# Designing a nanobody against ClpS

The target is the ATP-dependent Clp protease adapter protein ClpS from Escherichia coli.

Target sequence: MGKTNDWLDFDQLAEEKVRDALKPPSMYKVILVNDDYTPMEFVIDVLQKFFSYDVERATQLMLAVHYQGKAICGVFTAEVAETKVAMVNKYARENEHPLLCTLEKA

Starting nanobody, numbered sequentially: QVQLVETGGGLVQPGGSLRLSCTASGFTSGRYLSNWVRQAPGKGLEWLSGIDDNDGFTYYADSVKGRFTISRDNAKNTLYLQMNSLQPDDTAVYFCAKESFGRMSPPGRGKGFDYWGQGTQVTVSS

Co-folded model of the target and the binder:
Amino acid sequence: MGKTNDWLDFDQLAEEKVRDALKPPSMYKVILVNDDYTPMEFVIDVLQKFFSYDVERATQLMLAVHYQGKAICGVFTAEVAETKVAMVNKYARENEHPLLCTLEKA
Amino acid sequence: QVQLVETGGGLVQPGGSLRLSCTASGFTSGRYLSNWVRQAPGKGLEWLSGIDDNDGFTYYADSVKGRFTISRDNAKNTLYLQMNSLQPDDTAVYFCAKESFGRMSPPGRGKGFDYWGQGTQVTVSS
């Protein structure tokens, strides 16, 4: 009774897990949005601290936000992207800056 | 004492090219962004292109990307805008402008740039 049903249930679960593992995970863009008040050097700090850019790349991305209104900081799985957004926004508010980090499905 | 002086404007036929220059003087040490902005007759200011004076990385508005090229000669303290494939709607007064690193304020009319040249007229006409 339970042996046969349990065995068939494990086969179905294994096939579903294999099918799910074969799907690429949904990816999300993490985006910084420009504002009138955040210091440029704070945005550079955010990009280095949370996205591991060196100072040259961080400056280039900051200027893309400054000139173009927003820029993609990276592309991550949903859980990582949500964590990045939360940490950046928390860090910005702790430093009394209105800098906004958002995410968007890639 | 701080000056930005544009040269190279003039009359050009559609499809033609022009190179604008902007010579800077009197600036203190620091990190600056150098920019080109234009104002067509009866219109507001339009940011065109910027360059980071330190690393030379360039930025373009979509309206001019592929036609205009910003560059800088650090030895001469001179900013350039090479303008190709000019059309009548490129007719405007062209300004160079500088800002120091500061707040993230969007570039635009006056408030985004600390220093402005007097402008040079570009007219694209048959």

All structures and binding outcomes here are computed, and none has been measured.

## CDR1 and CDR2

Problem: Is the binder variant Asn35Trp/Phe57Tyr/Tyr59Met predicted to be better than the starting template, worse, or tied?

Solution: Far worse. In the template, binder Asn35 hydrogen-bonds to target Tyr67, while binder Phe57 and Tyr59 lie along the target helix from Gln60 to Tyr67. The variant cannot be placed reliably, so its contacts cannot tell us which replacement is responsible.

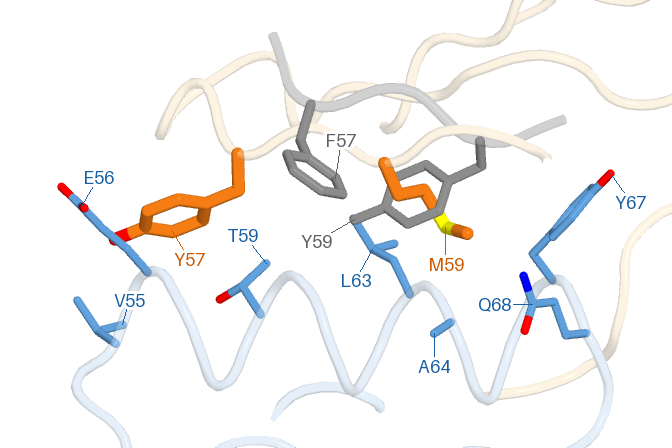
Tyr59Met and Phe57Tyr with target Glu56, Leu63 and Tyr67, showing old side chains in gray, new ones in orange and target residues in blue. These views use one predicted model apiece and draw its polar contacts as dashes; the text counts only contacts that most of the models share.

## CDR3 and the target loop

Problem: What does Glu99Gly/Arg103Phe/Ser105Gly do to predicted affinity?

Solution: Raises it, and this variant becomes the template. Binder Gly99 gives up a hydrogen bond to target His66, and binder Phe103 loses one to target Tyr37 while still resting on that residue and Pro39. Binder Gly105 forms backbone hydrogen bonds with target Asn34, Asp35, Asp36 and His66. Glycine's flexibility may suit this loop, but three replacements and a shifted pose leave the credit uncertain.

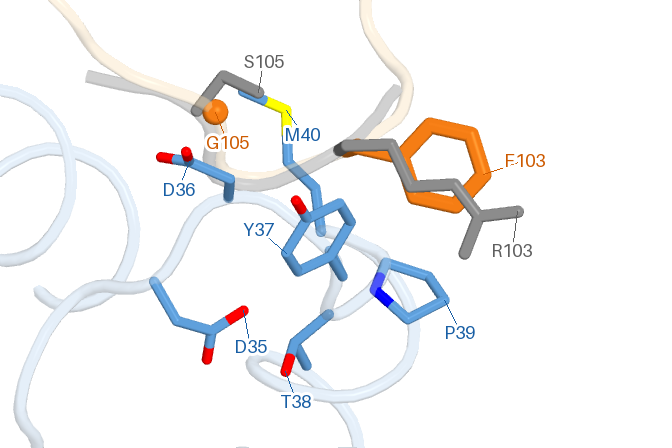
Arg103Phe and Ser105Gly beside target Asp35 through Met40.

Problem: Is Ser100Arg/Phe103Arg/Met104Leu harmful or helpful to the modelled complex?

Solution: Harmful. Binder position 100 only grazes the target either way, and Arg103 regains its bond to target Tyr37. Binder Met104 nestles among target Met40, Val43, Met62 and Val65, whereas leucine loses Met40 and Val65. A shorter, branched side chain may fill this hydrophobic pocket less well.

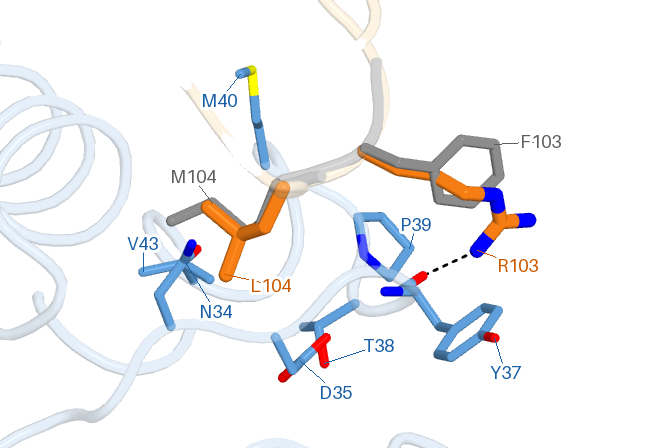
Met104Leu and Phe103Arg with target Tyr37, Pro39, Met40 and Val43.

Problem: Does Phe103Arg/Pro106Ser/Gly110Val leave predicted affinity intact?

Solution: No, it drops sharply. Binder Arg103 again bonds to target Tyr37, but Ser106 only brushes target Asp36, where proline had packed. Binder position 110 makes no lasting contact before or after. The pose shifts and brings binder Asp55 near target Glu56, so repulsion may contribute.

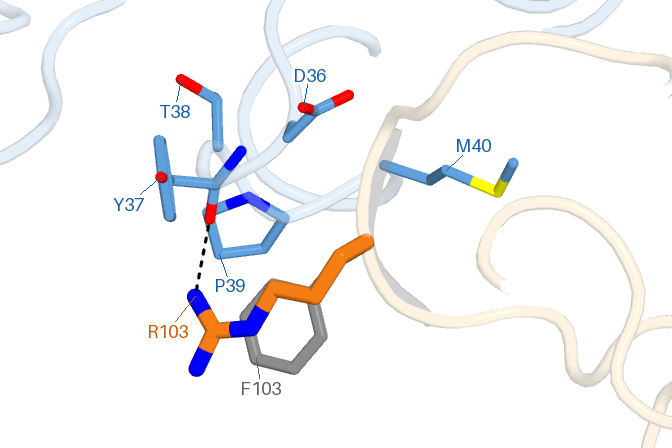
Phe103Arg beside target Asp36 through Met40.

Problem: Which tag fits the prediction for Tyr59Lys/Phe101Arg/Pro107Ser: better, worse or tie?

Solution: Worse, by a wide margin. In the template, binder Tyr59 meets target Glu56 and Thr59, binder Phe101 covers target Met40, Glu41 and Ile44, and binder Pro107 leans on target His66 and Tyr67. No dependable pose emerges for the variant. Putting a charge against a largely hydrophobic patch is one possible cause.

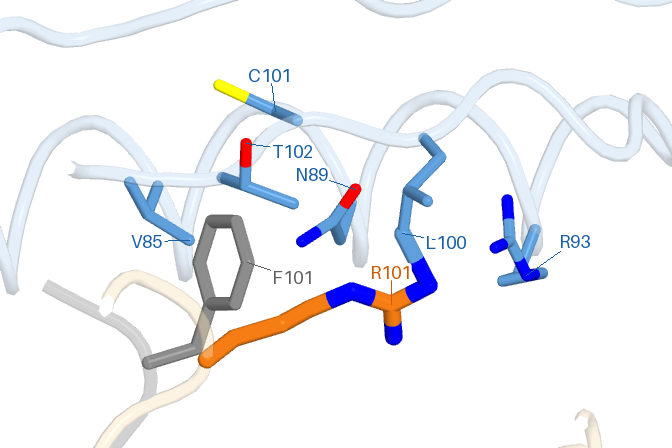
Phe101Arg, with the old binder overlaid on the new pose, near target Val85, Asn89 and Arg93.

Problem: What happens to computed affinity with Pro106Ser/Pro107Arg?

Solution: It falls steeply. The binder's two prolines had packed against target Asp36, His66 and Tyr67. In the shifted pose, their replacements merely graze target Asp36 and Tyr37. Removing both rigid rings may loosen CDR3 in this template.

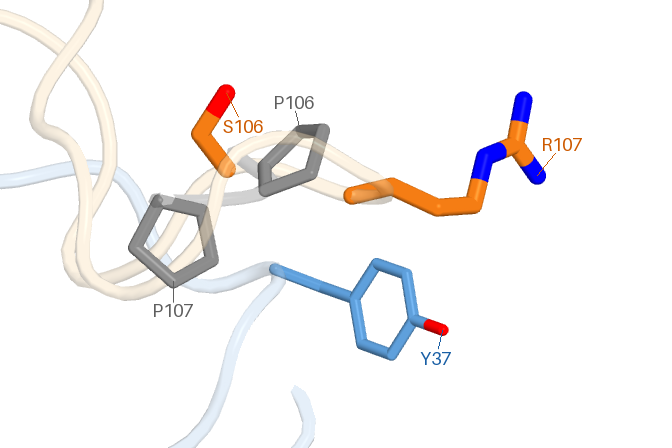
Pro107Arg and Pro106Ser near target Tyr37, with the old binder overlaid on the new pose.

Problem: Is Asp55Gly/Ser100Ile/Pro106Ser expected to harm or help binding?

Solution: Neither; it is roughly neutral, and the template stays. Binder Gly55 and Ile100 have no persistent partners, while Ser106 trades packing for a hydrogen bond with target Asp36 as the pose shifts. Serine can therefore be tolerated here.

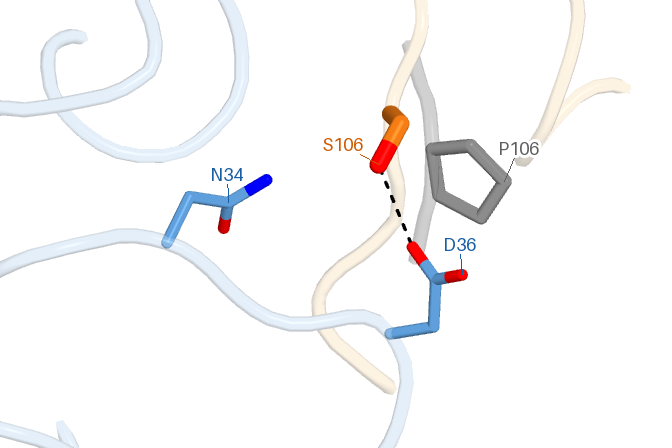
Pro106Ser with target Asn34 and Asp36.

Problem: Does predicted affinity survive Met104Phe/Gly105Tyr/Pro107Leu?

Solution: No, it drops greatly. In the template, these binder positions fill the pocket, bond to the target loop and rest on target His66 and Tyr67. Three bulkier side chains may crowd that arrangement, although the variant has no trustworthy pose to confirm it.

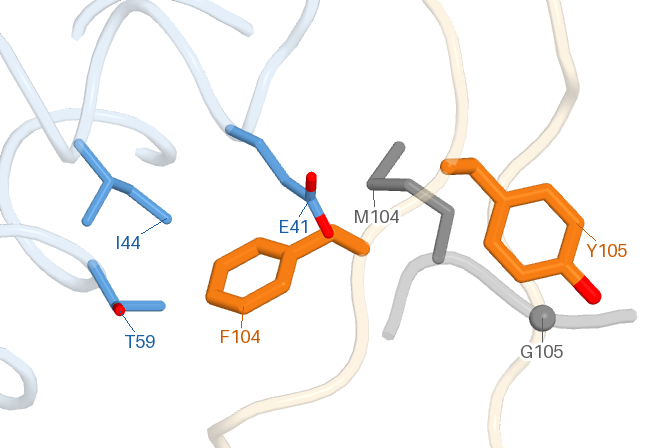
Met104Phe and Gly105Tyr, with the old binder overlaid on the new pose, near target Glu41, Ile44 and Thr59.

## Around target His66 and Tyr67

Problem: Would you tag Gly99Glu/Pro107Arg as better, worse or tied in predicted binding?

Solution: Better, and it becomes the template. Binder Glu99 recovers its hydrogen bond to target His66, and Arg107 takes over proline's packing against target His66 and Tyr67. The pose shifts, restoring contacts from binder Leu33 to target Leu63 and from binder Phe57 and Tyr59 to target Gln60. Arginine's long chain can lie against aromatic rings, but its earlier showing alongside binder Gly99 and Ser106 suggests that context matters.

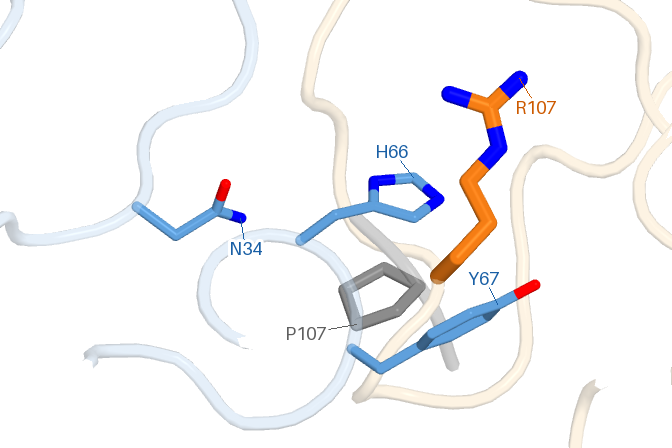
Pro107Arg with target Asn34, His66 and Tyr67.

Problem: Can you tell what Arg31Ser/Gly105Ser/Arg107Pro does to modelled affinity?

Solution: Lowers it. Binder position 31 loses a faint contact with target Thr59, while Pro107 keeps arginine's packing partners. Binder Ser105 touches target Asp36 and bonds to His66, but lacks glycine's backbone bonds to target Asn34 and Asp35. That fits a preference for glycine without isolating it.

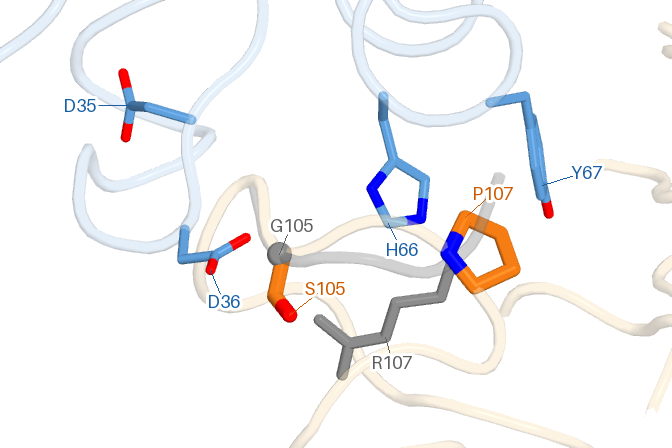
Gly105Ser and Arg107Pro with target Asp35, Asp36, His66 and Tyr67.

## The flanks of CDR3

Problem: Does Phe103Arg/Arg107Pro harm or help the predicted complex?

Solution: It harms it. Binder Arg103 exchanges contact with target Pro39 for packing and a hydrogen bond at Tyr37. Binder Pro107 still meets target His66 and Tyr67, but binder Tyr60 loses its bond to target Gln68, and binder Pro106 leaves target Asp36. These contacts do not clearly explain the decline.

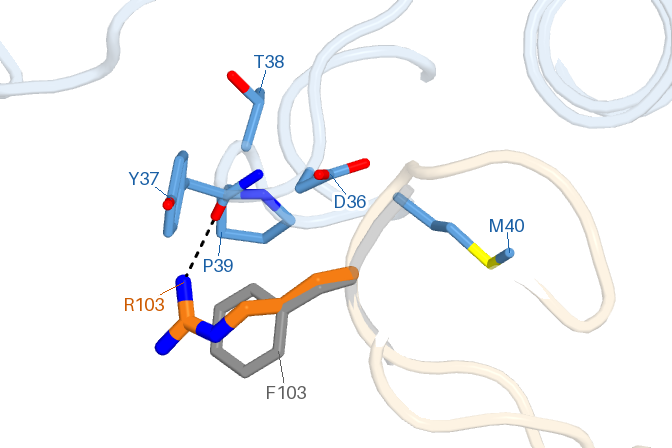
Phe103Arg with target Tyr37, Thr38 and Pro39.

Problem: Does Phe103Arg/Pro106Ser/Gly108Gln leave computed affinity unchanged?

Solution: No, it increases, and this variant becomes the template. Binder Arg103 makes the same exchange as before, and the backbone of Ser106 bonds to target Asp36. Binder Gln108 reaches the backbone of target Tyr67 with a hydrogen bond, where glycine hardly made contact. Together these may outweigh the losses, which include a salt bridge from binder Arg109 to target Asp36. Since the previous variant also carries Arg103, suspicion there falls on Arg107Pro.

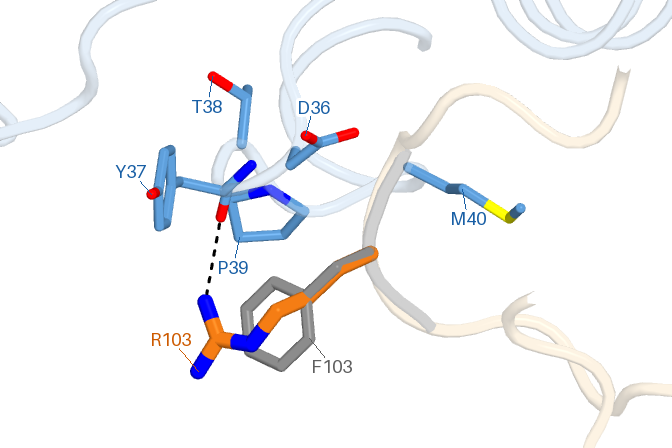
Phe103Arg alongside target Asp36, Tyr37 and Pro39.

Problem: Better, worse or tie: what is the prediction for Arg31Tyr/Arg103Phe/Gln108Tyr?

Solution: Worse. Binder position 31 only skims target Thr59 with either side chain. Binder Phe103 and Tyr108 lose the hydrogen bonds to the backbones of target Tyr37 and Tyr67, respectively. Flexible hydrogen-bond donors may suit this template better than rings do.

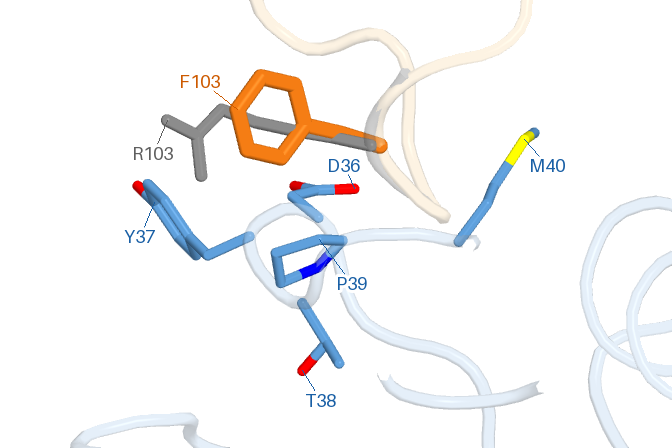
Arg103Phe with target Tyr37, Pro39 and Met40.

Problem: What does Arg31Tyr/Arg107Leu do to expected affinity?

Solution: Lowers it. Binder Tyr31 stays marginal, and Leu107 fails to keep arginine's contacts with target His66 and Tyr67, perhaps for lack of reach. However, both Tyr31 variants also lose the contact between binder Phe101 and target Thr59, so leucine may not be solely responsible.

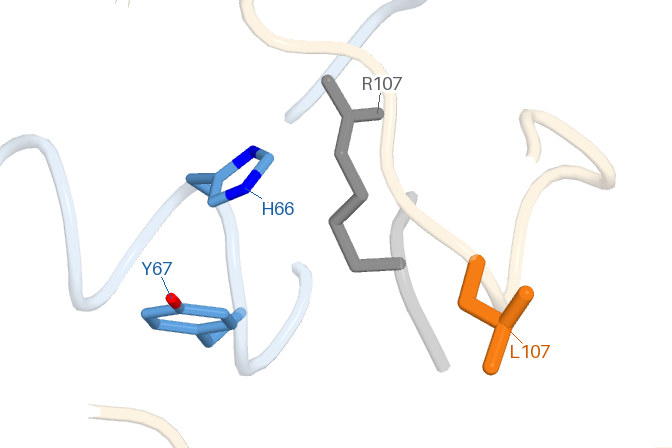
Arg107Leu with target His66 and Tyr67.

## The whole interface

The best design overall is the template produced by Phe103Arg/Pro106Ser/Gly108Gln. Its net change from the start is Ser105Gly/Pro106Ser/Pro107Arg/Gly108Gln, and it is predicted to bind far better, with a confidently modelled interface.

Final sequence: QVQLVETGGGLVQPGGSLRLSCTASGFTSGRYLSNWVRQAPGKGLEWLSGIDDNDGFTYYADSVKGRFTISRDNAKNTLYLQMNSLQPDDTAVYFCAKESFGRMGSRQRGKGFDYWGQGTQVTVSS

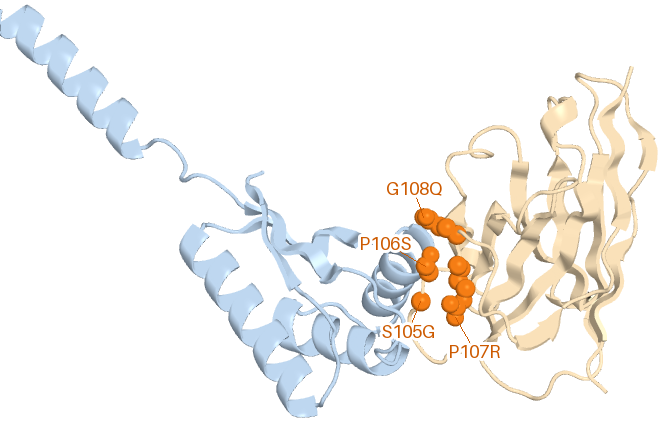
The final complex, with the target in pale blue, the binder in pale orange and side chains that differ from the start as orange spheres.

The predictions favor a CDR3 with a hydrophobic center: binder Met104 in the pocket lined by target Met40, Val43, Met62 and Val65, and aromatic binder Phe101 beside it. Binder Gly102, Gly105 and Ser106 are small residues whose backbones bond to target Met40, Asp35 and Asp36.

Around that center, they favor long polar side chains in combination. Binder Glu99 bonds to target His66, binder Arg103 and Gln108 bond to the target backbone, and binder Arg107 lies against target His66 and Tyr67. Binder Leu33, Asn35, Phe57 and Tyr59 remain along the target helix, supplying packing and hydrogen bonds.

Variants with leucine or phenylalanine at binder position 104, a bulky residue at 105, charges at 59 and 101, or leucine at 107 all fare worse in the predictions. Each of these comes with other replacements, so treat them as choices to be wary of, with their individual costs still unknown.